The target was a YbjN domain-containing protein from Streptomyces: MAETAPRPPASAELEAALRSLDVADPAPRERWEGDAWVADWDGDVRGHDVYVLVMGARNHPGSARLMLDEFTFEDVRTEDVAELVRKAFTGDARVTRRRALLSRQLVLDVRAGSHTYSASVSGDSVDDLSTWARPLATP

The starting nanobody, numbered sequentially along its chain, was: QLQLVESGGGLVQAGGSLRLSCTASGSASVMGWFRQGPGKEREFVAVINVRFGNTYYVDSVKGRFTISRDNAKNTLYLQMNSLKSEDTAVYYCAAIPKRGSPGWYWGKGTRVTVSS

Computed backbone of the complex, before any changes:
């Protein structure tokens, strides 16, 4: 079948953020699988080895799911994707320690649009984070 | 070429549980499960980042399904609890390889039938 489906908007947002970060080959790899779509990108961002996955559905074009290495953001408004990604990788974001029930968490918070997006990782060792995220834990 | 082999499908009553397995022959950045119900398109179920272990689920299975991975066996699992008739589908193991062609590589699928 011809590839006439429109480009996933959140993938276009991811590419816009990557271009603004002056990375090599900023276009994500995109694929539709029925109603679902997925796009991924890997490469160097400001000296850090990074993997990004963004996913969504044709019938819910206004939101997406975003993985920045170990951090998963489950419900990101499409219009906020570019700002979220750019802020995470330019240091305009914060990692804090939090206690969640019976465990400690490291939580990445990024303000984009009118929202604060949060993603958590189990544990409290900053040294186990991806290299771009470690500096975000320093006050 | 990355090869994926699923197992564990079968017939189960509503409310029951089933565990699917998928063995991979190579390295992937992301692994996951998709499913295709009768007369429907293939749809996303769950993914896991191989390096970091973070996961994501479609809303309809959150709290009922758990994706996990045994790195030593290079095996992906899907634990399916509180099964419903709407979960009836062929379940496909999927992976995005670390190297090679972009997009998902697929197993042959394993059938899950949930009876009421």
């Amino acid at each position: 079948m011809a590839e006439t489906a429109p480009r996933p908007p959140a993938s276009a947002e991811l590419e816009a953020a990557l271009r603004s970060l002056d990375v090599a080959d900023p276009a994500p790899r995109e694929r539709w699988e029925g109603d679902a779509w997925v796009a991924d990108w890997d490469g160097d961002v400001r000296g850090h080895d990074v993997y990004v996955l963004v996913m969504g559905a044709r019938n819910h074009p206004g939101s997406a799911r975003l993985m920045l290495d170990e951090f998963t953001f489950e419900d990101v408004r499409t219009e906020d994707v570019a700002e979220l990604v750019r802020k995470a990788f330019t240091g305009d974001a914060r990692v804090t320690r939090r206690r969640a029930l019976l465990s400690r968490q490291l939580v990445l918070d990024v303000r984009a649009g009118s929202h604060t997006y949060s993603a958590s990782v189990s544990g409290d060792s900053v040294d186990d984070l991806s290299t771009w995220a470690r500096p975000l834990a320093t006050p | 070429q990355l090869q994926l082999v699923e197992s564990g499908g079968g017939l189960v009553q509503a409310g029951g549980s089933l565990r699917l397995s998928c063995t991979a022959s190579g390295s992937a950045s992301v692994m996951g499960w998709f499913r295709q119900g009768p007369g429907k398109e293939r749809e996303f179920v769950a993914v896991i980042n191989v390096r970091f272990g973070n996961t994501y689920y479609v809303d309809s299975v959150k709290g009922r399904f758990t994706i996990s991975r045994d790195n030593a066996k290079n095996t992906l699992y899907l634990q399916m609890n509180s099964l419903k008739s709407e979960d009836t589908a062929v379940y496909y193991c999927a992976a995005i390889p670390k190297r090679g062609s972009p997009g998902w590589y697929w197993g042959k699928g394993t059938r899950v039938t949930v009876s009421s």

Every structure and binding outcome here came from computation, not measurement.

## Step 1: F52Y

The binder's Phe52 lay against the target's Asp69, Glu70 and Ser130. Swapping it for tyrosine left computed binding about level, so the starting design remained the baseline. Tyr52 touched the same residues, and its hydroxyl apparently added little.

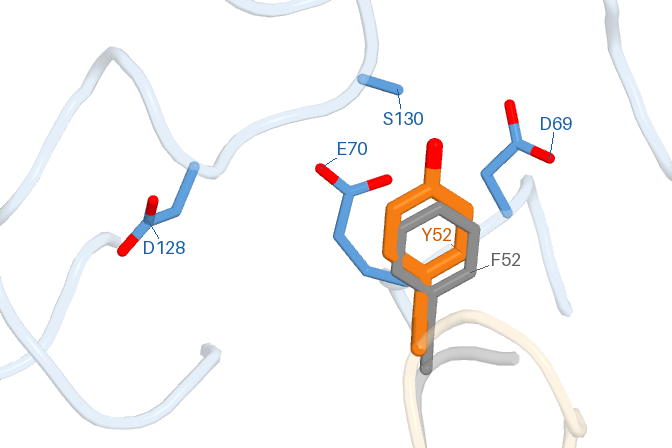
F52Y beside target Asp69, Glu70 and Ser130, with the old side chain gray, the new one orange and target residues blue. The close-ups each come from a single predicted structure, whose polar contacts are dashed; only those that persist from model to model count as bonds in the text.

## Step 2: F52Y and N54T

F52Y was repeated alongside a swap at Asn54, which hydrogen-bonded to target Thr72 and the backbone of Asp69 and Glu70. Predicted affinity fell sharply, and the binder could not be placed reliably. Since F52Y alone had been neutral, the likely cause was threonine, too short to reproduce the amide's bonds.

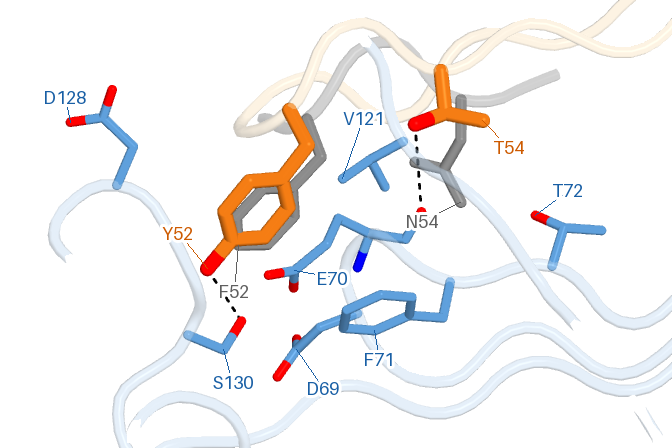
F52Y and N54T near target Asp69, Glu70 and Thr72.

## Step 3: R51T

The binder's Arg51 only grazed target Asp49. With threonine there, the modelled interaction got much weaker. Thr51 found no lasting partner. Losing a positive charge near an acidic surface may have mattered, but the contacts alone did not explain so large a drop.

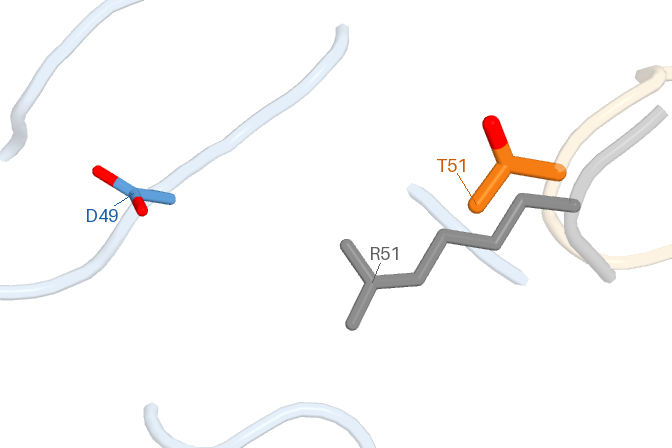
R51T beside target Asp49.

## Step 4: W104F

Trp104 of the binder rested on target Arg31, Glu33 and Val38. Computed binding went up with phenylalanine, and this became the baseline.

Phe104 kept only the Val38 contact, but binder Trp106 gained a hydrogen bond to target Glu33, as did the backbone of binder Pro97 to target Arg29. The smaller ring may have let its neighbours settle closer.

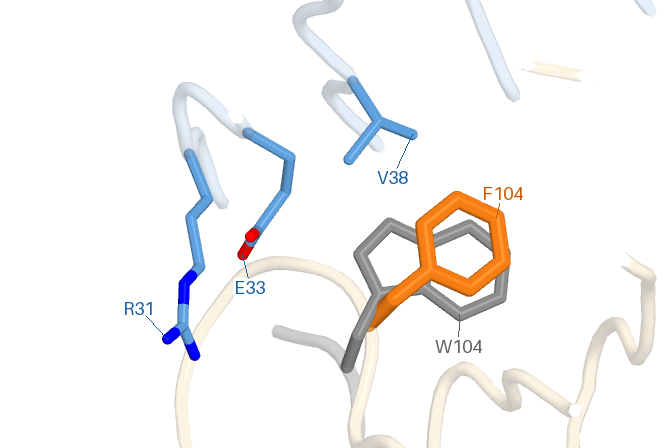
W104F among target Arg31, Glu33 and Val38.

## Step 5: I96P

The binder's Ile96 lightly brushed target Arg29, Val38, Asp40, Tyr51 and Leu53. Proline brought a steep fall in predicted affinity. It packed against Asp40, while binder Gly100 and Pro102 lost hold of target Arg29. Proline restricts the backbone and lacks an amide hydrogen, so it probably distorted the loop that followed.

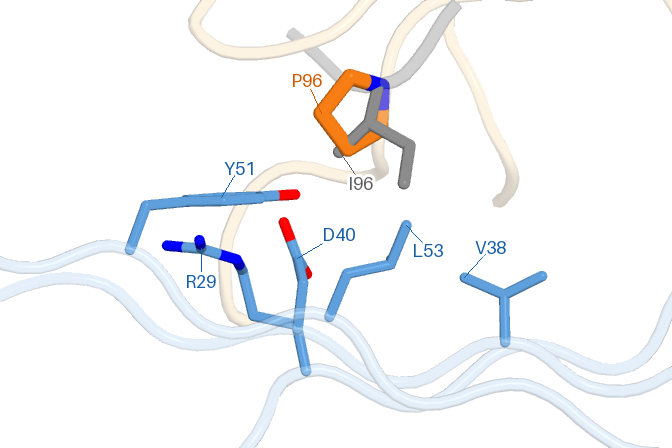
I96P near target Arg29, Asp40 and Tyr51.

## Step 6: N49L and F52Y

Binder Asn49 hydrogen-bonded to the backbone of target Asp69, while Phe52 leaned on Asp69, Glu70 and Ser130. Swapping both weakened the modelled interaction greatly. Leu49 touched target Met67 and Asp69, and Tyr52 retained only Asp69. The hydrogen bond that leucine could not make was the likelier loss, although N49L was never tried alone.

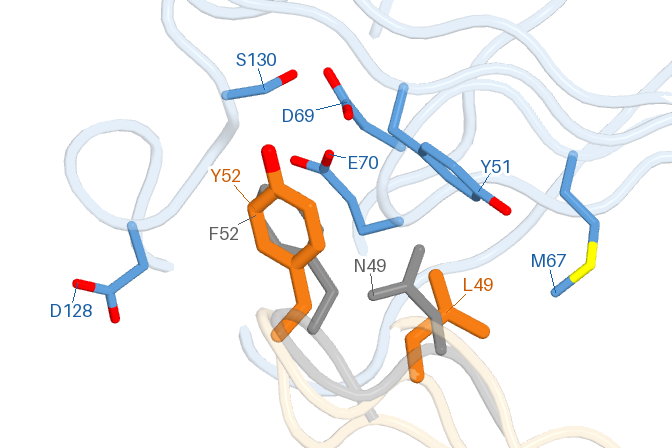
N49L and F52Y near target Met67, Asp69 and Glu70.

## Step 7: N54M

This swap changed only Asn54, the binder's link to target Asp69, Glu70 and Thr72. Computed binding went far down, leaving no dependable bound structure. Methionine is flexible but lacks the amide, which suggested that the site needed specific hydrogen bonds.

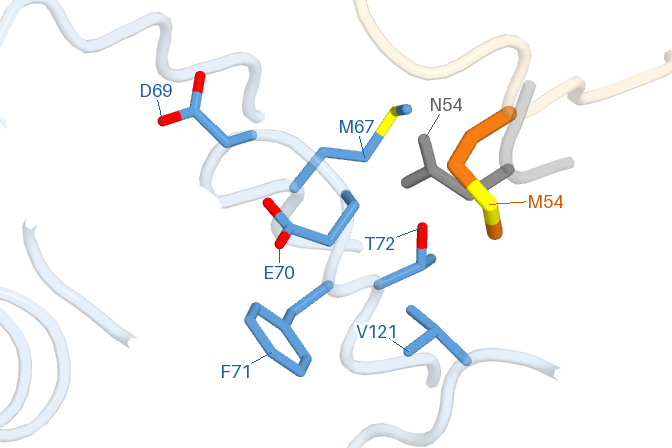
N54M beside target Asp69, Glu70 and Thr72.

## Step 8: N54Y and Y56A

Asn54, with those same bonds, was swapped together with Tyr56, which hydrogen-bonded to target Arg65 and touched Thr72 and Glu74. Predicted affinity fell heavily, and the binder's placement became uncertain. Crowding at position 54 and lost packing at 56 could each have contributed.

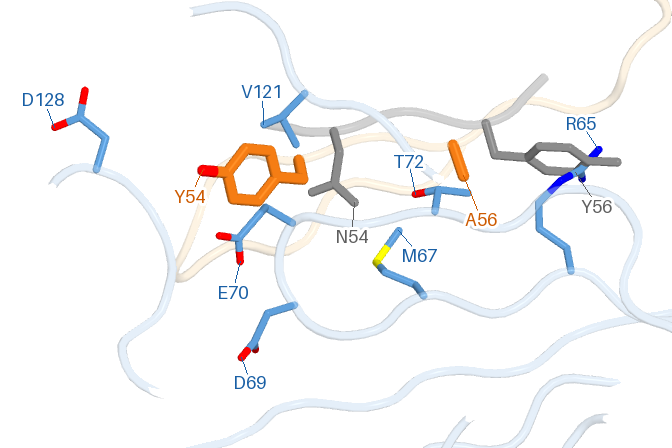
N54Y and Y56A near target Arg65, Asp69, Glu70 and Thr72.

## Step 9: S29N and F52Y

The binder's Ser29 sat against target Tyr51, and its Phe52 against target Asp69, Glu70 and Ser130. The modelled interaction got stronger, and both swaps entered the baseline.

Asn29 kept the Tyr51 contact and added a hydrogen bond to target Asp42, while Tyr52 kept phenylalanine's partners. Asparagine's longer reach was a plausible explanation, though the gain belonged to the pair.

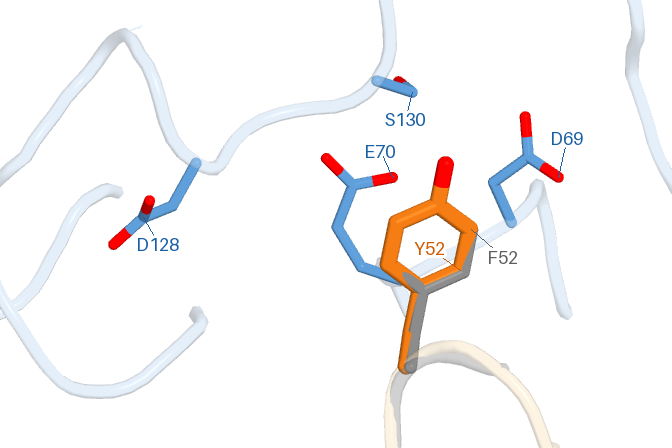
F52Y, one of the two swaps, beside target Asp69, Glu70 and Ser130.

## Step 10: G103Y

With no side chain, binder Gly103 scarcely reached target Arg31. Predicted affinity rose when tyrosine replaced it, and the swap was carried forward.

Tyr103 packed against target Arg29, Glu30, Arg31 and Asp40 and hydrogen-bonded to the backbone of Arg29, Val38 and Asp40. Elsewhere, binder Arg42 gained a salt bridge to target Glu33. Tyrosine seemed to fill vacant space over these strands, offering both a broad ring and a polar tip.

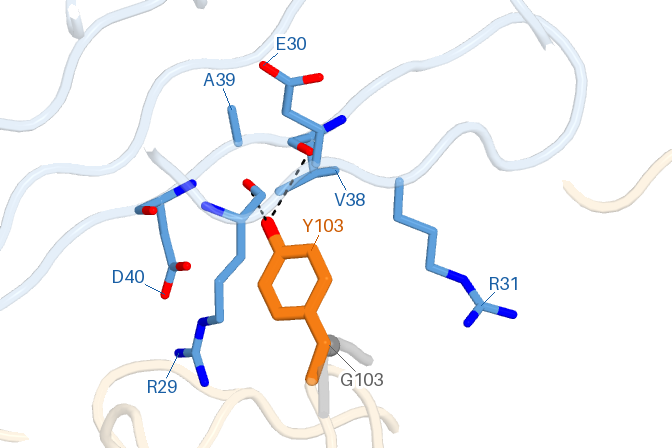
G103Y among target Arg29, Arg31, Val38 and Asp40.

## Step 11: Y52F

Binder Tyr52, lying on target Asp69, Glu70 and Ser130, was returned to phenylalanine. Computed binding held steady, and the baseline kept tyrosine. The contacts were unchanged too, which pointed to S29N as the useful swap in step 9.

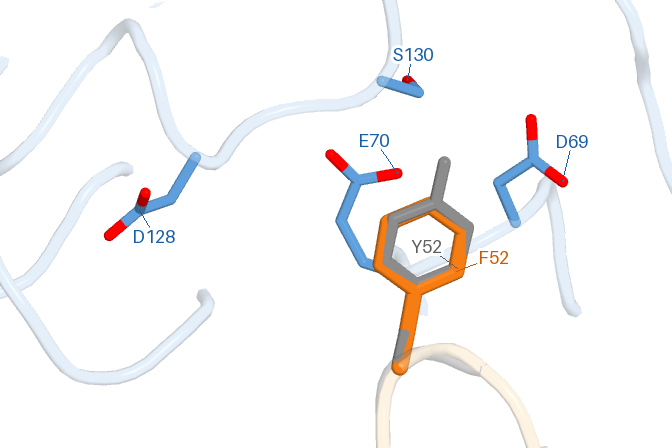
Y52F beside target Asp69, Glu70 and Ser130.

## Step 12: N54R and P97W

Binder Asn54 held target Asp69, Glu70 and Thr72, and Pro97 bonded through its backbone to target Arg29. The double swap made the modelled interaction far weaker. No trustworthy arrangement emerged. Losing Asn54 could have sufficed, so the effect of tryptophan remained unknown.

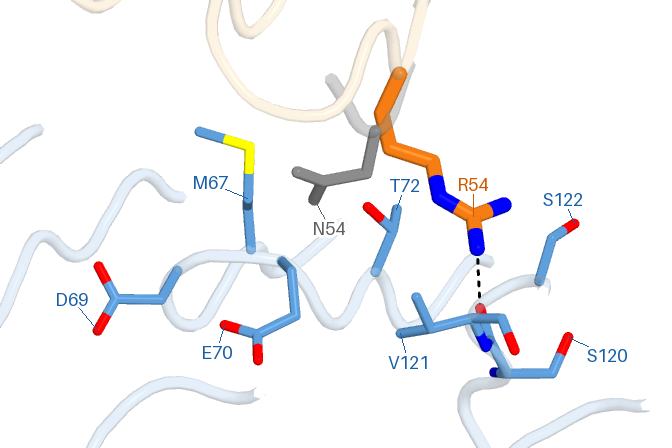
N54R, one of the two swaps, near target Asp69, Glu70 and Thr72.

## Step 13: P97G

Next, binder Pro97, with its backbone bond to target Arg29, was swapped alone. Predicted affinity barely moved, and proline stayed. Gly97 made the same bond, which needed no side chain. New backbone bonds from binder Arg42 and Phe44 to target Asp35 were perhaps offset by binder Glu43 approaching that same negative residue.

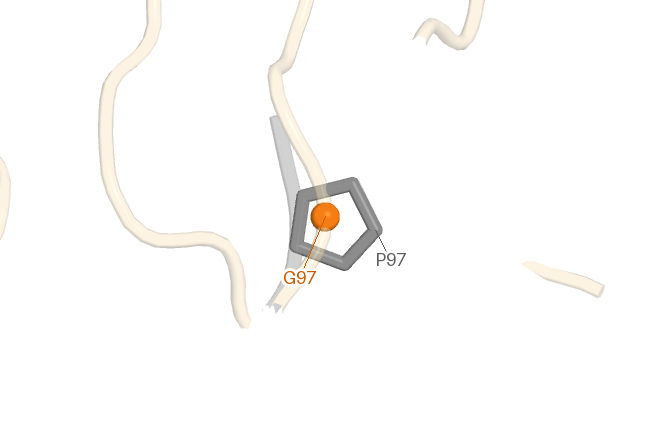
P97G, with no target residue close enough to be drawn.

## Step 14: Y52K and R99Y

Binder Tyr52 covered target Asp69, Glu70 and Ser130, while Arg99 lay along target Arg29 and Asp42 and hydrogen-bonded to Asp42 and the Ala27 backbone. Computed binding went down sharply.

Lys52 still touched Asp69 and Glu70 and bonded to Ser130, but Tyr99 merely skimmed Arg29. The loss of arginine's contacts looked the more probable cause, though neither swap was isolated.

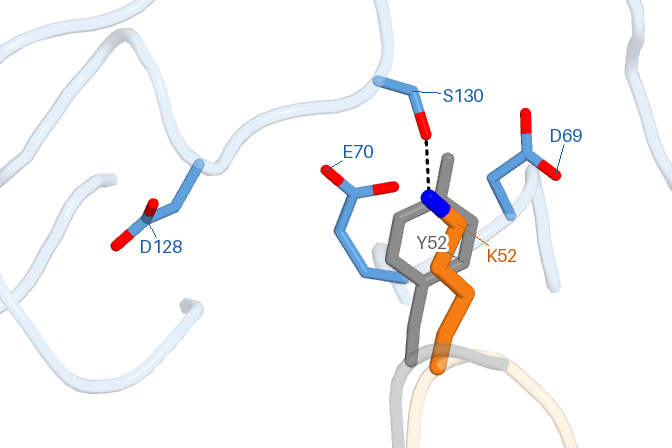
Y52K, one of the two swaps, beside target Asp69, Glu70 and Ser130.

## Step 15: F104W

The binder's Phe104, by now touching target Arg31 and Val38, was changed back to tryptophan. A large fall in predicted affinity followed. Trp104 had the same partners, but binder Arg99 lost its contacts with target Ala27 and Arg29. As step 4 had suggested, the larger ring seemed to hinder the surrounding loop.

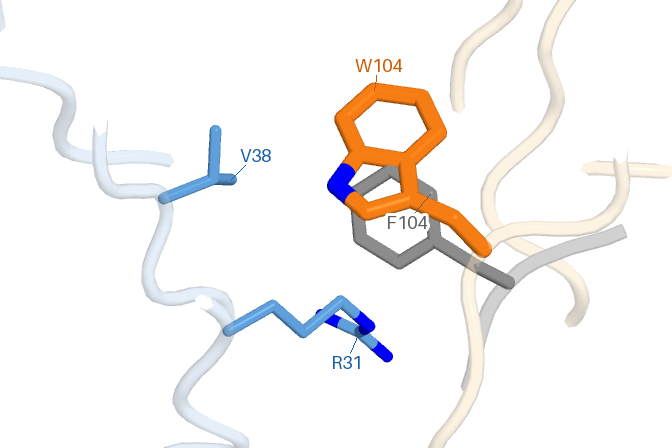
F104W beside target Arg31 and Val38.

## Step 16: P97N

Asparagine replaced binder Pro97, whose backbone bonded to target Arg29. The modelled interaction got weaker. That bond survived, but binder Tyr103 lost its bond to the backbone of target Val38. Because glycine had been tolerated, the new polar side chain was a likelier disturbance than lost rigidity.

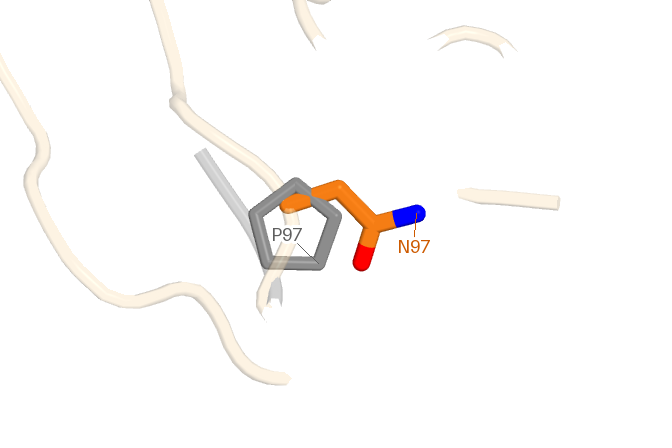
P97N, with no target residue near enough to appear.

## Step 17: N54Y and T55L

Binder Asn54 bonded to target Asp69, Glu70 and Thr72, whereas its neighbour Thr55 hardly met target Met67 and Thr72. Swapping both sent computed binding far down. As with every replacement of Asn54, the binder had no reliable placement, so little could be inferred about leucine.

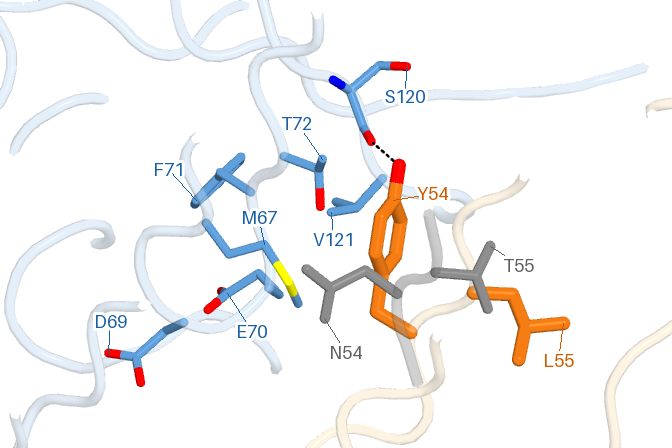
N54Y and T55L near target Met67, Asp69, Glu70 and Thr72.

## Step 18: Y52R and Y56M

Binder Tyr52 touched target Asp69, Glu70 and Ser130, and Tyr56 bonded to target Arg65 and rested on Glu74. Predicted affinity was essentially unchanged, so the baseline stood.

Arg52 formed a salt bridge with target Glu70 and a hydrogen bond to the Asp128 backbone. Met56 gave up tyrosine's hydrogen bond but packed against target Leu53, Met55, Arg65, Met67 and Thr72. Gains and losses may have cancelled.

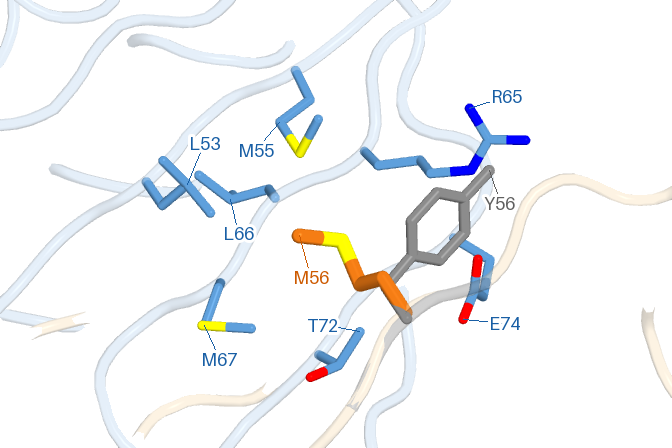
Y56M, one of the two swaps, among target Leu53, Met55, Arg65 and Met67.

## The final design

The best design carried S29N, F52Y, G103Y and W104F, and its predicted affinity was far above that of the start: QLQLVESGGGLVQAGGSLRLSCTASGSANVMGWFRQGPGKEREFVAVINVRYGNTYYVDSVKGRFTISRDNAKNTLYLQMNSLKSEDTAVYYCAAIPKRGSPYFYWGKGTRVTVSS

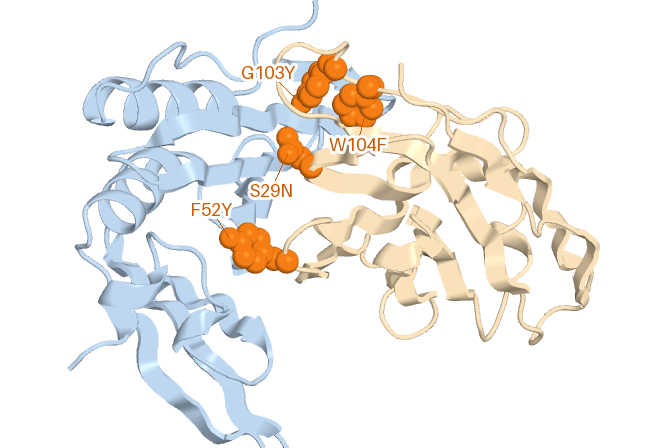
The whole final complex, with the target pale blue, the binder pale orange and the changed side chains as orange spheres.

On one side of the interface, the predictions favored short amides bonding to the target's backbone around Asp69 and Glu70: Asn54 above all, and probably Asn49. Nearby, they preferred arginine to threonine at binder position 51. Position 52 accepted phenylalanine or tyrosine, and also arginine when methionine replaced Tyr56.

Along the target strands bearing Arg29 to Asp42, they favored tyrosine at binder position 103 for packing and backbone bonds, with the compact ring of phenylalanine at 104. Asn29 and Arg99 had less direct support, and the Asn29 bond to target Asp42 did not persist in the final model.

The changes to avoid, by these predictions, were replacing Asn54, or placing proline at 96, asparagine at 97 or tryptophan at 104. Added bulk appeared useful where it filled a gap, but costly where it disturbed a neighbour's hydrogen bonds.